The starting design is a 118-residue nanobody modelled against an Arm DNA-binding domain-containing protein from Bacteroidota, possibly just one domain of it.

Target: MKSNFHLLFYIRKQKNYKGSTMPIYMRITVNGKRADMSAGRDCDPTKWNSHSGRGIGTKEEIKALNNYLDSLQTKLQNAHYRA

Starting nanobody: EVQLQASGGGLVQPGGSLRLSCAASGITVEYAFMSWYRQAPGKQREVVATIYILGNTNYQDSVEGRFTISRDMAKNTVYLQMNSLKPEDTAVYFCNAETPFRGLSDYWGQGTQVTVSS

Folding the sequences together gives this model.
């Protein structure tokens, strides 16, 4: 395998959620070493798909969020392979 | 070796302004999450402002609208513009870099003292 870079976007759903947004985190694994850090965006947990690590739906705010997450993943992957 | 050199602190009266600088070497600020933290005596270190890899920012509620984090890619430097300073902003300010690529580690600069006295 040529790469050991793995990235997962996630949020943590809260009991008694009342329509507020929650920070999206990213979990980065490079050569078996993991780190979790903020992804720099928030999402309503009820509009989040934990399997895909992306927002659910076709509304413009969700499309913008998913474009942001795509760009972040691409930038981090590019930085990893160039290093 | 990664080095973060914070500067620009000082003594200022309430309502005044200061600009903190964090010159980085050994990392590229474009590919790191850069943050300013502060720590007042007897208190825990707290995050004040963050600029993320894609250039978006986040601020502690108490400084939003008064402080601005920015970066200059050509100088590999991060700034914190602090306006409308209040005595409660008195603290040692620290520059922090977090990168997933150098062992998923964070790096800290030496602090710079900011004192706002009335």
């Amino acid at each position: 395998m040529k790469s050991n870079f793995h990235l997962l976007f996630y949020i943590r759903k809260q009991k008694n959620y009342k329509g507020s947004t929650m920070p999206i985190y990213m979990r980065i694994t490079v050569n078996g070493k993991r780190a979790d850090m903020s992804a720099g965006r928030d999402c309503d947990p009820t509009k989040w798909n934990s399997h895909s690590g992306r927002g659910i739906g076709t509304k413009e705010e969700i499309k913008a969020l998913n474009n942001y997450l795509d760009s972040l993943q691409t930038k981090l992957q590019n930085a990893h392979y160039r290093a | 070796e990664v080095q973060l050199q914070a500067s620009g602190g000082g003594l200022v009266q309430p309502g005044g302004s200061l600009r903190l600088s964090c010159a980085a070497s050994g990392i590229t600020v474009e590919y790191a999450f850069m943050s300013w933290y502060r720590q007042a005596p007897g208190k825990q270190r707290e995050v004040v402002a963050t600029i993320y890899i894609l250039g978006n920012t986040n601020y502690q509620d108490s400084v939003e609208g008064r402080f601005t984090i920015s970066r200059d890619m050509a100088k590999n430097t991060v700034y914190l513009q602090m306006n409308s300073l209040k005595p409660e902003d008195t603290a040692v300010y620290f520059c922090n870099a977090e990168t997933p690529f150098r062992g998923l580690s964070d790096y800290w600069g030496q602090g710079t003292q900011v004192t706002v006295s009335s």

With both chains numbered sequentially, CDR1 and CDR2 lie along a target helix running through Y68, L72, K75 and A79, and also reach the neighbouring strands and the loop at G40. CDR3 meets strand residues I28 and M37 and the helix's far end. All structures and binding changes here are computer predictions, with nothing measured.

## Mutant 1

Y31→N and Y52→N replace two nanobody tyrosines, which pack against the target's K75 and A79, and against its G40, respectively. Predicted affinity falls. No reliable pose emerges, but small amides probably cannot cover the surface the rings do.

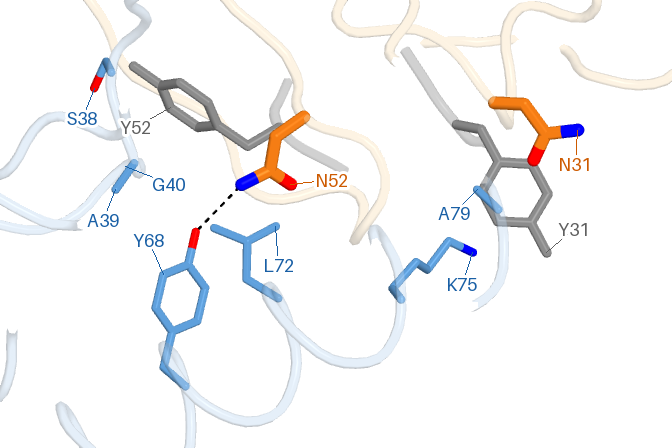
Y31→N and Y52→N near target G40, K75 and A79, with old side chains gray, new ones orange and target residues blue. The close-ups each come from a single predicted structure, whose polar contacts are dashed; the description keeps to bonds found in a majority of the models.

## Mutant 2

I53→L alters a CDR2 contact with target L72 and K75, while P100→K replaces the CDR3 proline resting on target I28. The pair is predicted to diminish binding sharply, and the placement becomes uncertain. A charge among hydrophobic residues is a plausible culprit, though the leucine may contribute.

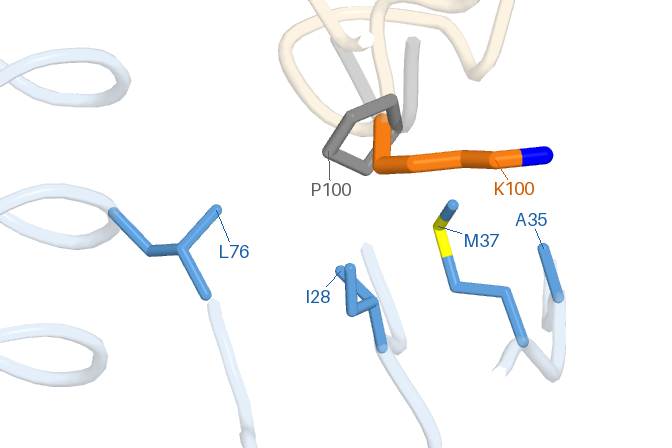
P100→K beside target I28, M37 and L76.

## Mutant 3

E30→I removes a salt bridge to target K75, L54→W changes a leucine lying on Y68, S71, L72 and K75, N56→D alters a hydrogen-bond partner of G40 and Y68, and F101→M replaces a ring touching F5, L76, A79 and H80. The predicted effect is strongly negative. With four contacts disturbed and no trustworthy pose, blame cannot be assigned.

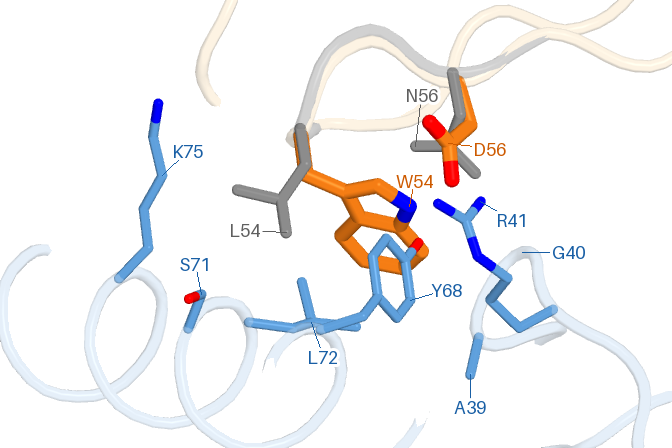
L54→W and N56→D near target G40, Y68 and L72, overlaid on the earlier pose.

## Mutant 4

In CDR3, E98→L changes a residue packed against target M37, and L104→A shortens one that grazes R34 and A35. This is expected to hurt. The model settles on no clear arrangement, though alanine would offer the strands less hydrophobic surface.

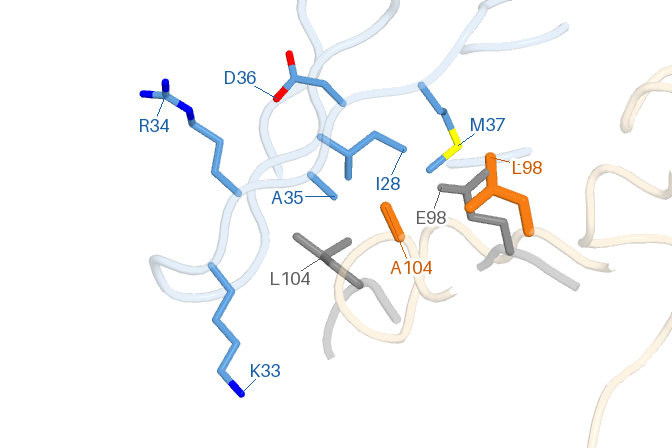
E98→L and L104→A by target R34, A35 and M37.

## Mutant 5

Y31→E puts an acid where a ring covers target K75 and A79, and P100→W enlarges the residue on I28. Predicted affinity drops, leaving no dependable pose. Lost aromatic packing or crowding by tryptophan could each be responsible.

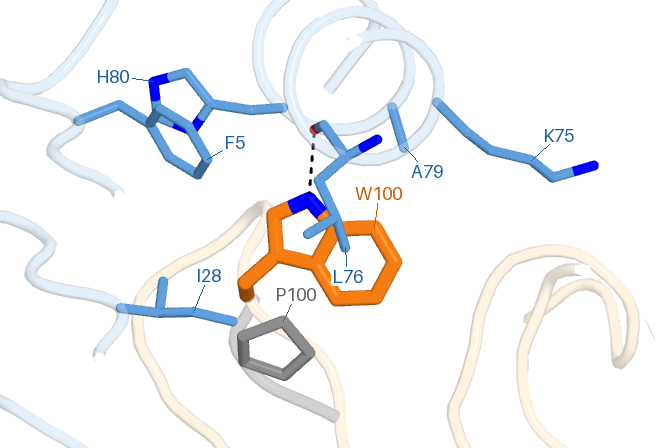
P100→W among target F5, I28 and L76.

## Mutant 6

F33→V shrinks a CDR1 side chain that packs on the target's M26 and M37. It is predicted to boost binding greatly and becomes the running best. Valine keeps only the M37 contact. Fewer contacts alone do not explain the gain; perhaps the ring is too bulky for the surrounding loops to seat well.

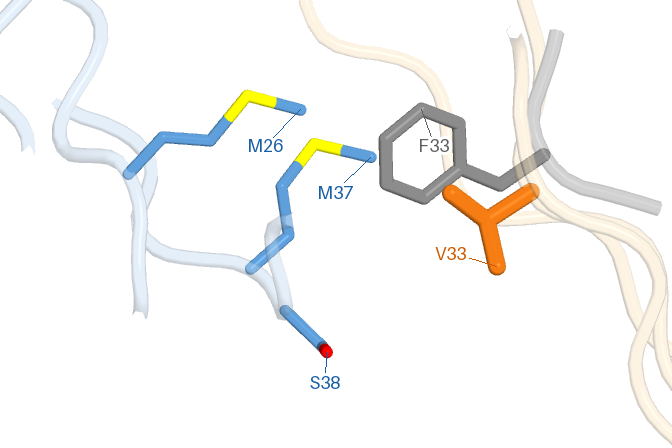
F33→V facing target M26 and M37.

## Mutant 7

S105→G changes a CDR3 serine with no consistent target contact. Predicted affinity is essentially unchanged, so serine stays. Glycine only brushes target A35, as suits a peripheral position.

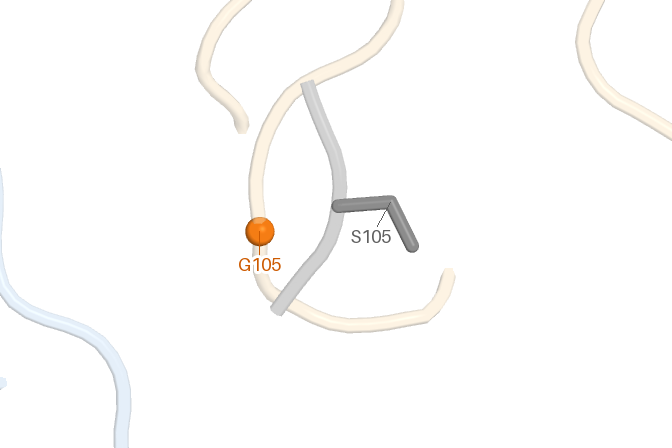
S105→G, with no target residue close enough to draw.

## Mutant 8

N56→I replaces the asparagine that hydrogen-bonds to the target's G40 backbone and to Y68, while also packing on that ring. This is expected to hurt badly. Isoleucine retains the packing but loses both hydrogen bonds, suggesting that this spot needs a polar anchor. A potentially repulsive approach of nanobody R71 to target K75 also disappears, evidently without compensating.

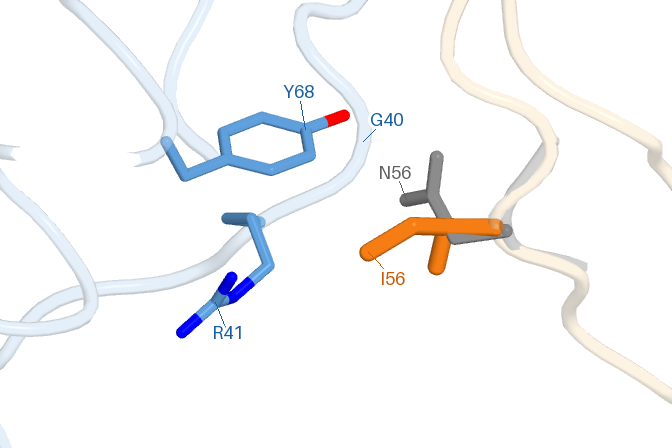
N56→I next to target G40, R41 and Y68.

## Mutant 9

P100→I changes a residue now touching target I28 and M37, and F101→R replaces the ring against F5, L76, A79 and H80. The predicted effect is negative. Isoleucine keeps both contacts, but arginine finds no stable partner, so abandoning that largely hydrophobic patch is the likelier cause. Nanobody Y52 gains packing on target S38 and the R71–K75 approach goes, yet neither makes up the loss.

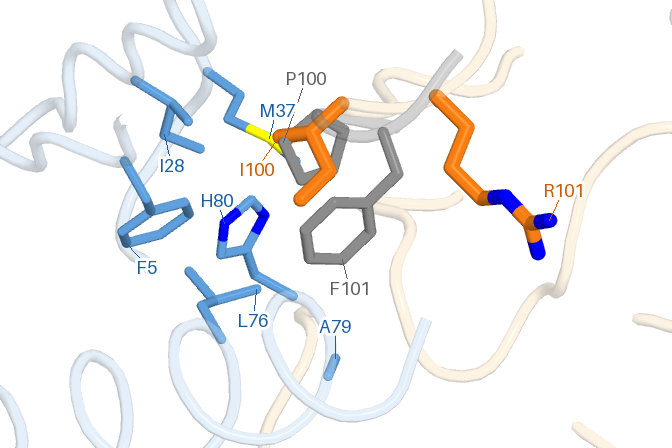
P100→I and F101→R near target I28, M37, A79 and H80.

## Mutant 10

N58→K and D106→E alter residues with no steady hold on the target. They come with E98→N, where glutamate now only skims target M37, and P100→A, where proline meets I28 and M37. Predicted affinity rises, and all four carry forward in the new running best.

N98 packs on M37, A100 keeps I28, and nanobody L54 picks up packing on K75. K58 just reaches target D42, while E106 stays clear. Smaller, neutral residues may suit the methionine's surroundings, but no single mutation can be credited.

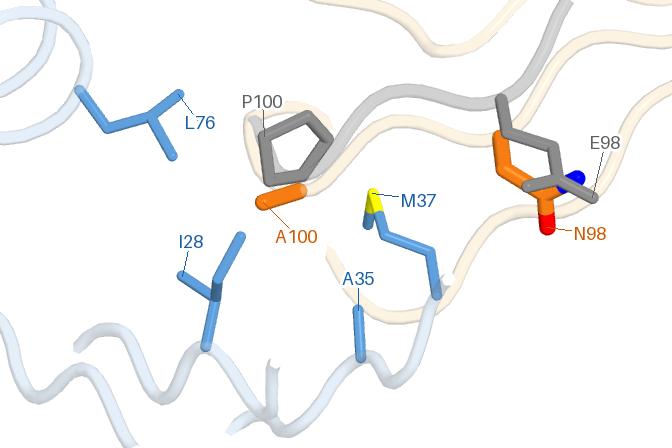
E98→N and P100→A beside target I28 and M37.

## Mutant 11

T99→A trims a residue in light contact with target A35 and M37, and F101→L reduces the side chain on F5, L76, A79 and H80. Together they are expected to help, giving a new running best.

A99 grazes M37, and L101 holds A79 and H80. Nanobody A100 shifts from I28 to M37, L104 takes up I28, and R71 no longer sits close to target K75. The benefit may come from CDR3 repacking as a whole.

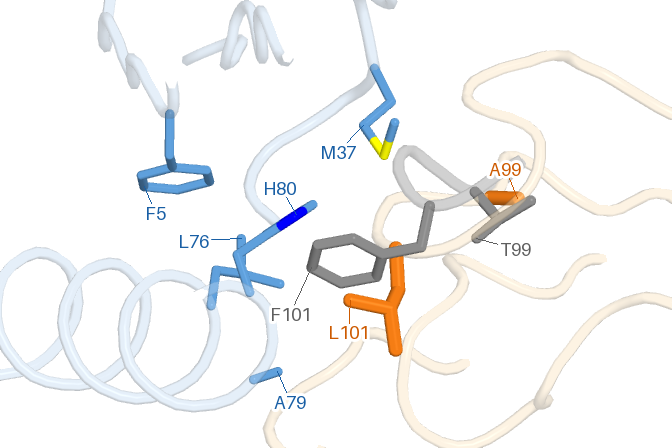
T99→A and F101→L near target M37, A79 and H80.

## Mutant 12

L54→W, on its own, enlarges the leucine nestled against target Y68, S71, L72 and K75. Predicted affinity plunges, and no convincing pose remains. The indole is probably too large for this stretch of helix, which could also account for much of mutant 3's decline.

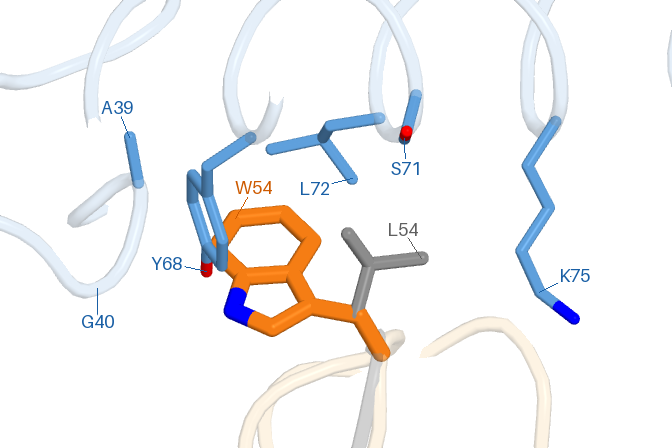
L54→W against target Y68, S71, L72 and K75, overlaid on the earlier pose.

## Mutant 13

L54→W returns at the helix, joined by Y52→H at the contact with target S38 and G40, K58→N at a position with no persistent contact, and A99→W where alanine skims M37. The set is predicted to diminish binding severely. The pose is unresolved, and since W54 does comparable damage alone, little can be learned about the others.

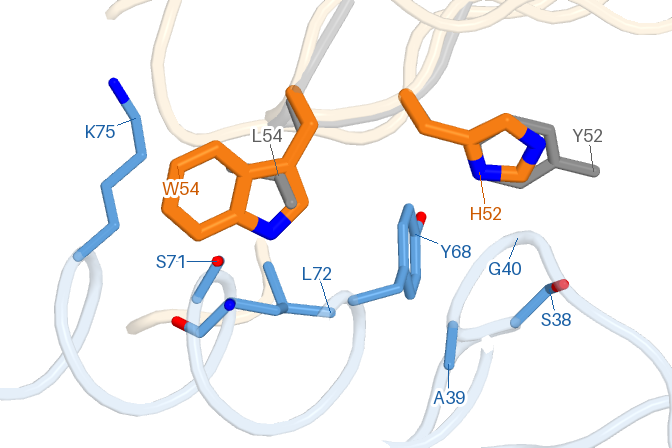
Y52→H and L54→W near target S38, G40 and Y68, overlaid on the earlier pose.

## Mutant 14

Y52→N, L54→F and N56→G rework the CDR2 residues that grip target S38, G40 and the helix around Y68. A100→P restores proline where alanine now touches M37 and L76. The predicted effect is heavily negative, with no credible placement. Glycine cannot make N56's side-chain hydrogen bonds, which is one likely factor.

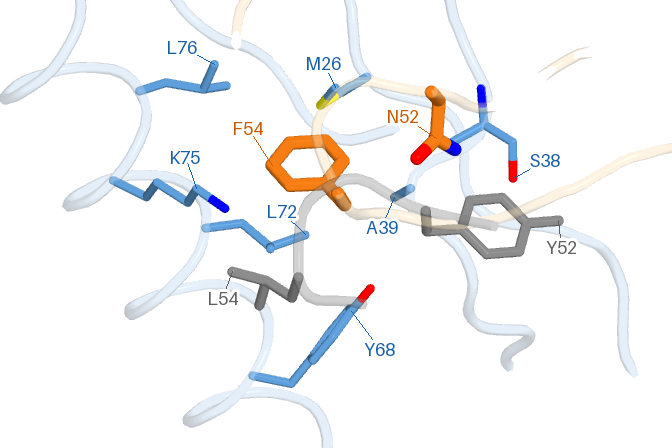
Y52→N and L54→F near target S38, Y68 and L72.

## Mutant 15

I53→W, N56→Y and A100→W install aromatics at the contacts with target L72/K75, G40/Y68 and M37/L76, respectively. L104→M changes a leucine now packed on I28, V30, K33 and A35. This is expected to hurt a great deal. No firm pose is available, but crowding and loss of the asparagine anchor are reasonable suspects.

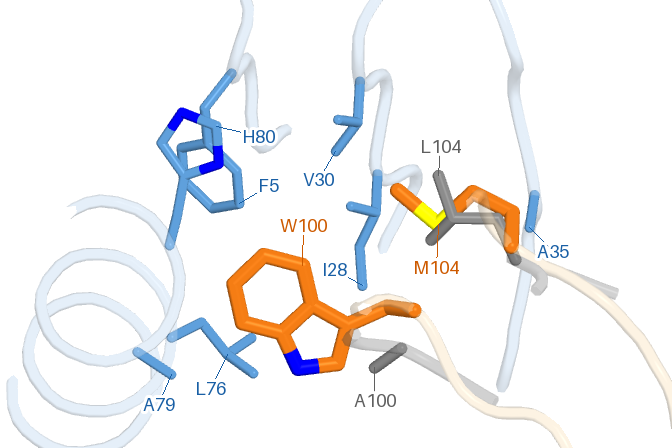
A100→W and L104→M near target I28, V30 and L76.

## Mutant 16

E30→W and N56→L remove the salt bridge to target K75 and the hydrogen bonds to G40 and Y68. A100→I adds bulk against M37 and L76, as does S105→F at a glancing contact with A35. Predicted affinity falls steeply. The binding mode is unclear, though leucine at 56 probably shares isoleucine's problem in mutant 8.

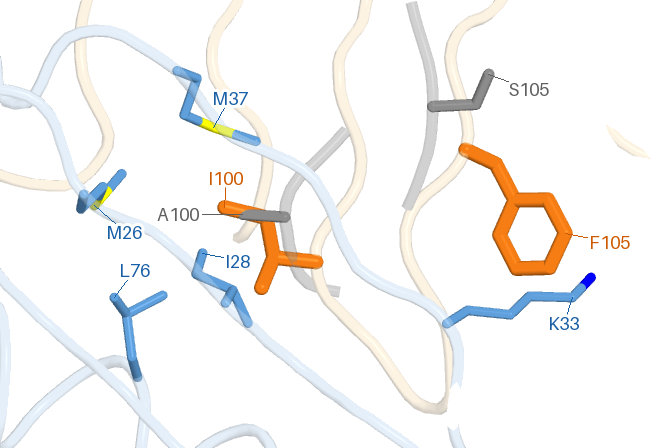
A100→I and S105→F near target K33, M37 and L76.

## Mutant 17

I53→L reshapes the contact with target L72 and K75, while L54→G removes the side chain spanning Y68, S71, L72 and K75. The pair is predicted to diminish binding substantially.

L53 moves to target M26 and L76, and G54 scarcely reaches Y68 and L72. Nanobody N56 gains a hydrogen bond and packing with R41 but stops packing on Y68, and L104 loses I28 and K33. Weakening the helix contact seems to shift the whole interface, although the two mutations cannot be separated.

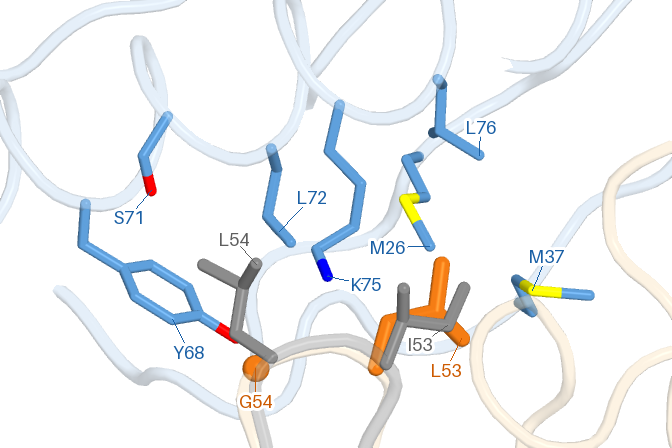
I53→L and L54→G near target M26, Y68, L72 and L76.

## What the predictions favor

The best design is mutant 11, with a confidently modelled interface and much higher predicted affinity than the start. It carries F33→V, N58→K, E98→N, T99→A, P100→A, F101→L and D106→E.

Final nanobody: EVQLQASGGGLVQPGGSLRLSCAASGITVEYAVMSWYRQAPGKQREVVATIYILGNTKYQDSVEGRFTISRDMAKNTVYLQMNSLKPEDTAVYFCNANAALRGLSEYWGQGTQVTVSS

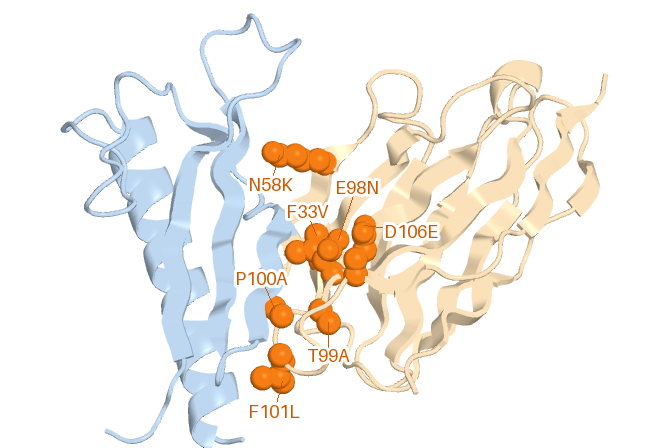
The final complex, with the target pale blue, the nanobody pale orange and changed side chains as orange spheres.

The predictions favor medium-sized aliphatic residues, I53 and L54, on the target helix around L72 and K75, with N56 hydrogen-bonding to the target's G40 and Y68. The nanobody's E30 salt bridge and its Y31 and Y52 rings also stay, though they are never tested alone.

Facing target M37, compact residues do best: V33 most clearly, with N98, A99 and A100 supported only in combination. Nanobody L101 supplies hydrophobic packing on A79 and H80, and L104 on the strands around I28, V30 and A35.

The clearest things to avoid are phenylalanine at nanobody position 33, tryptophan at 54 and isoleucine in place of the polar anchor at 56. Evidence from combined mutations also argues against glycine at 54 and a positive charge at 100 or 101.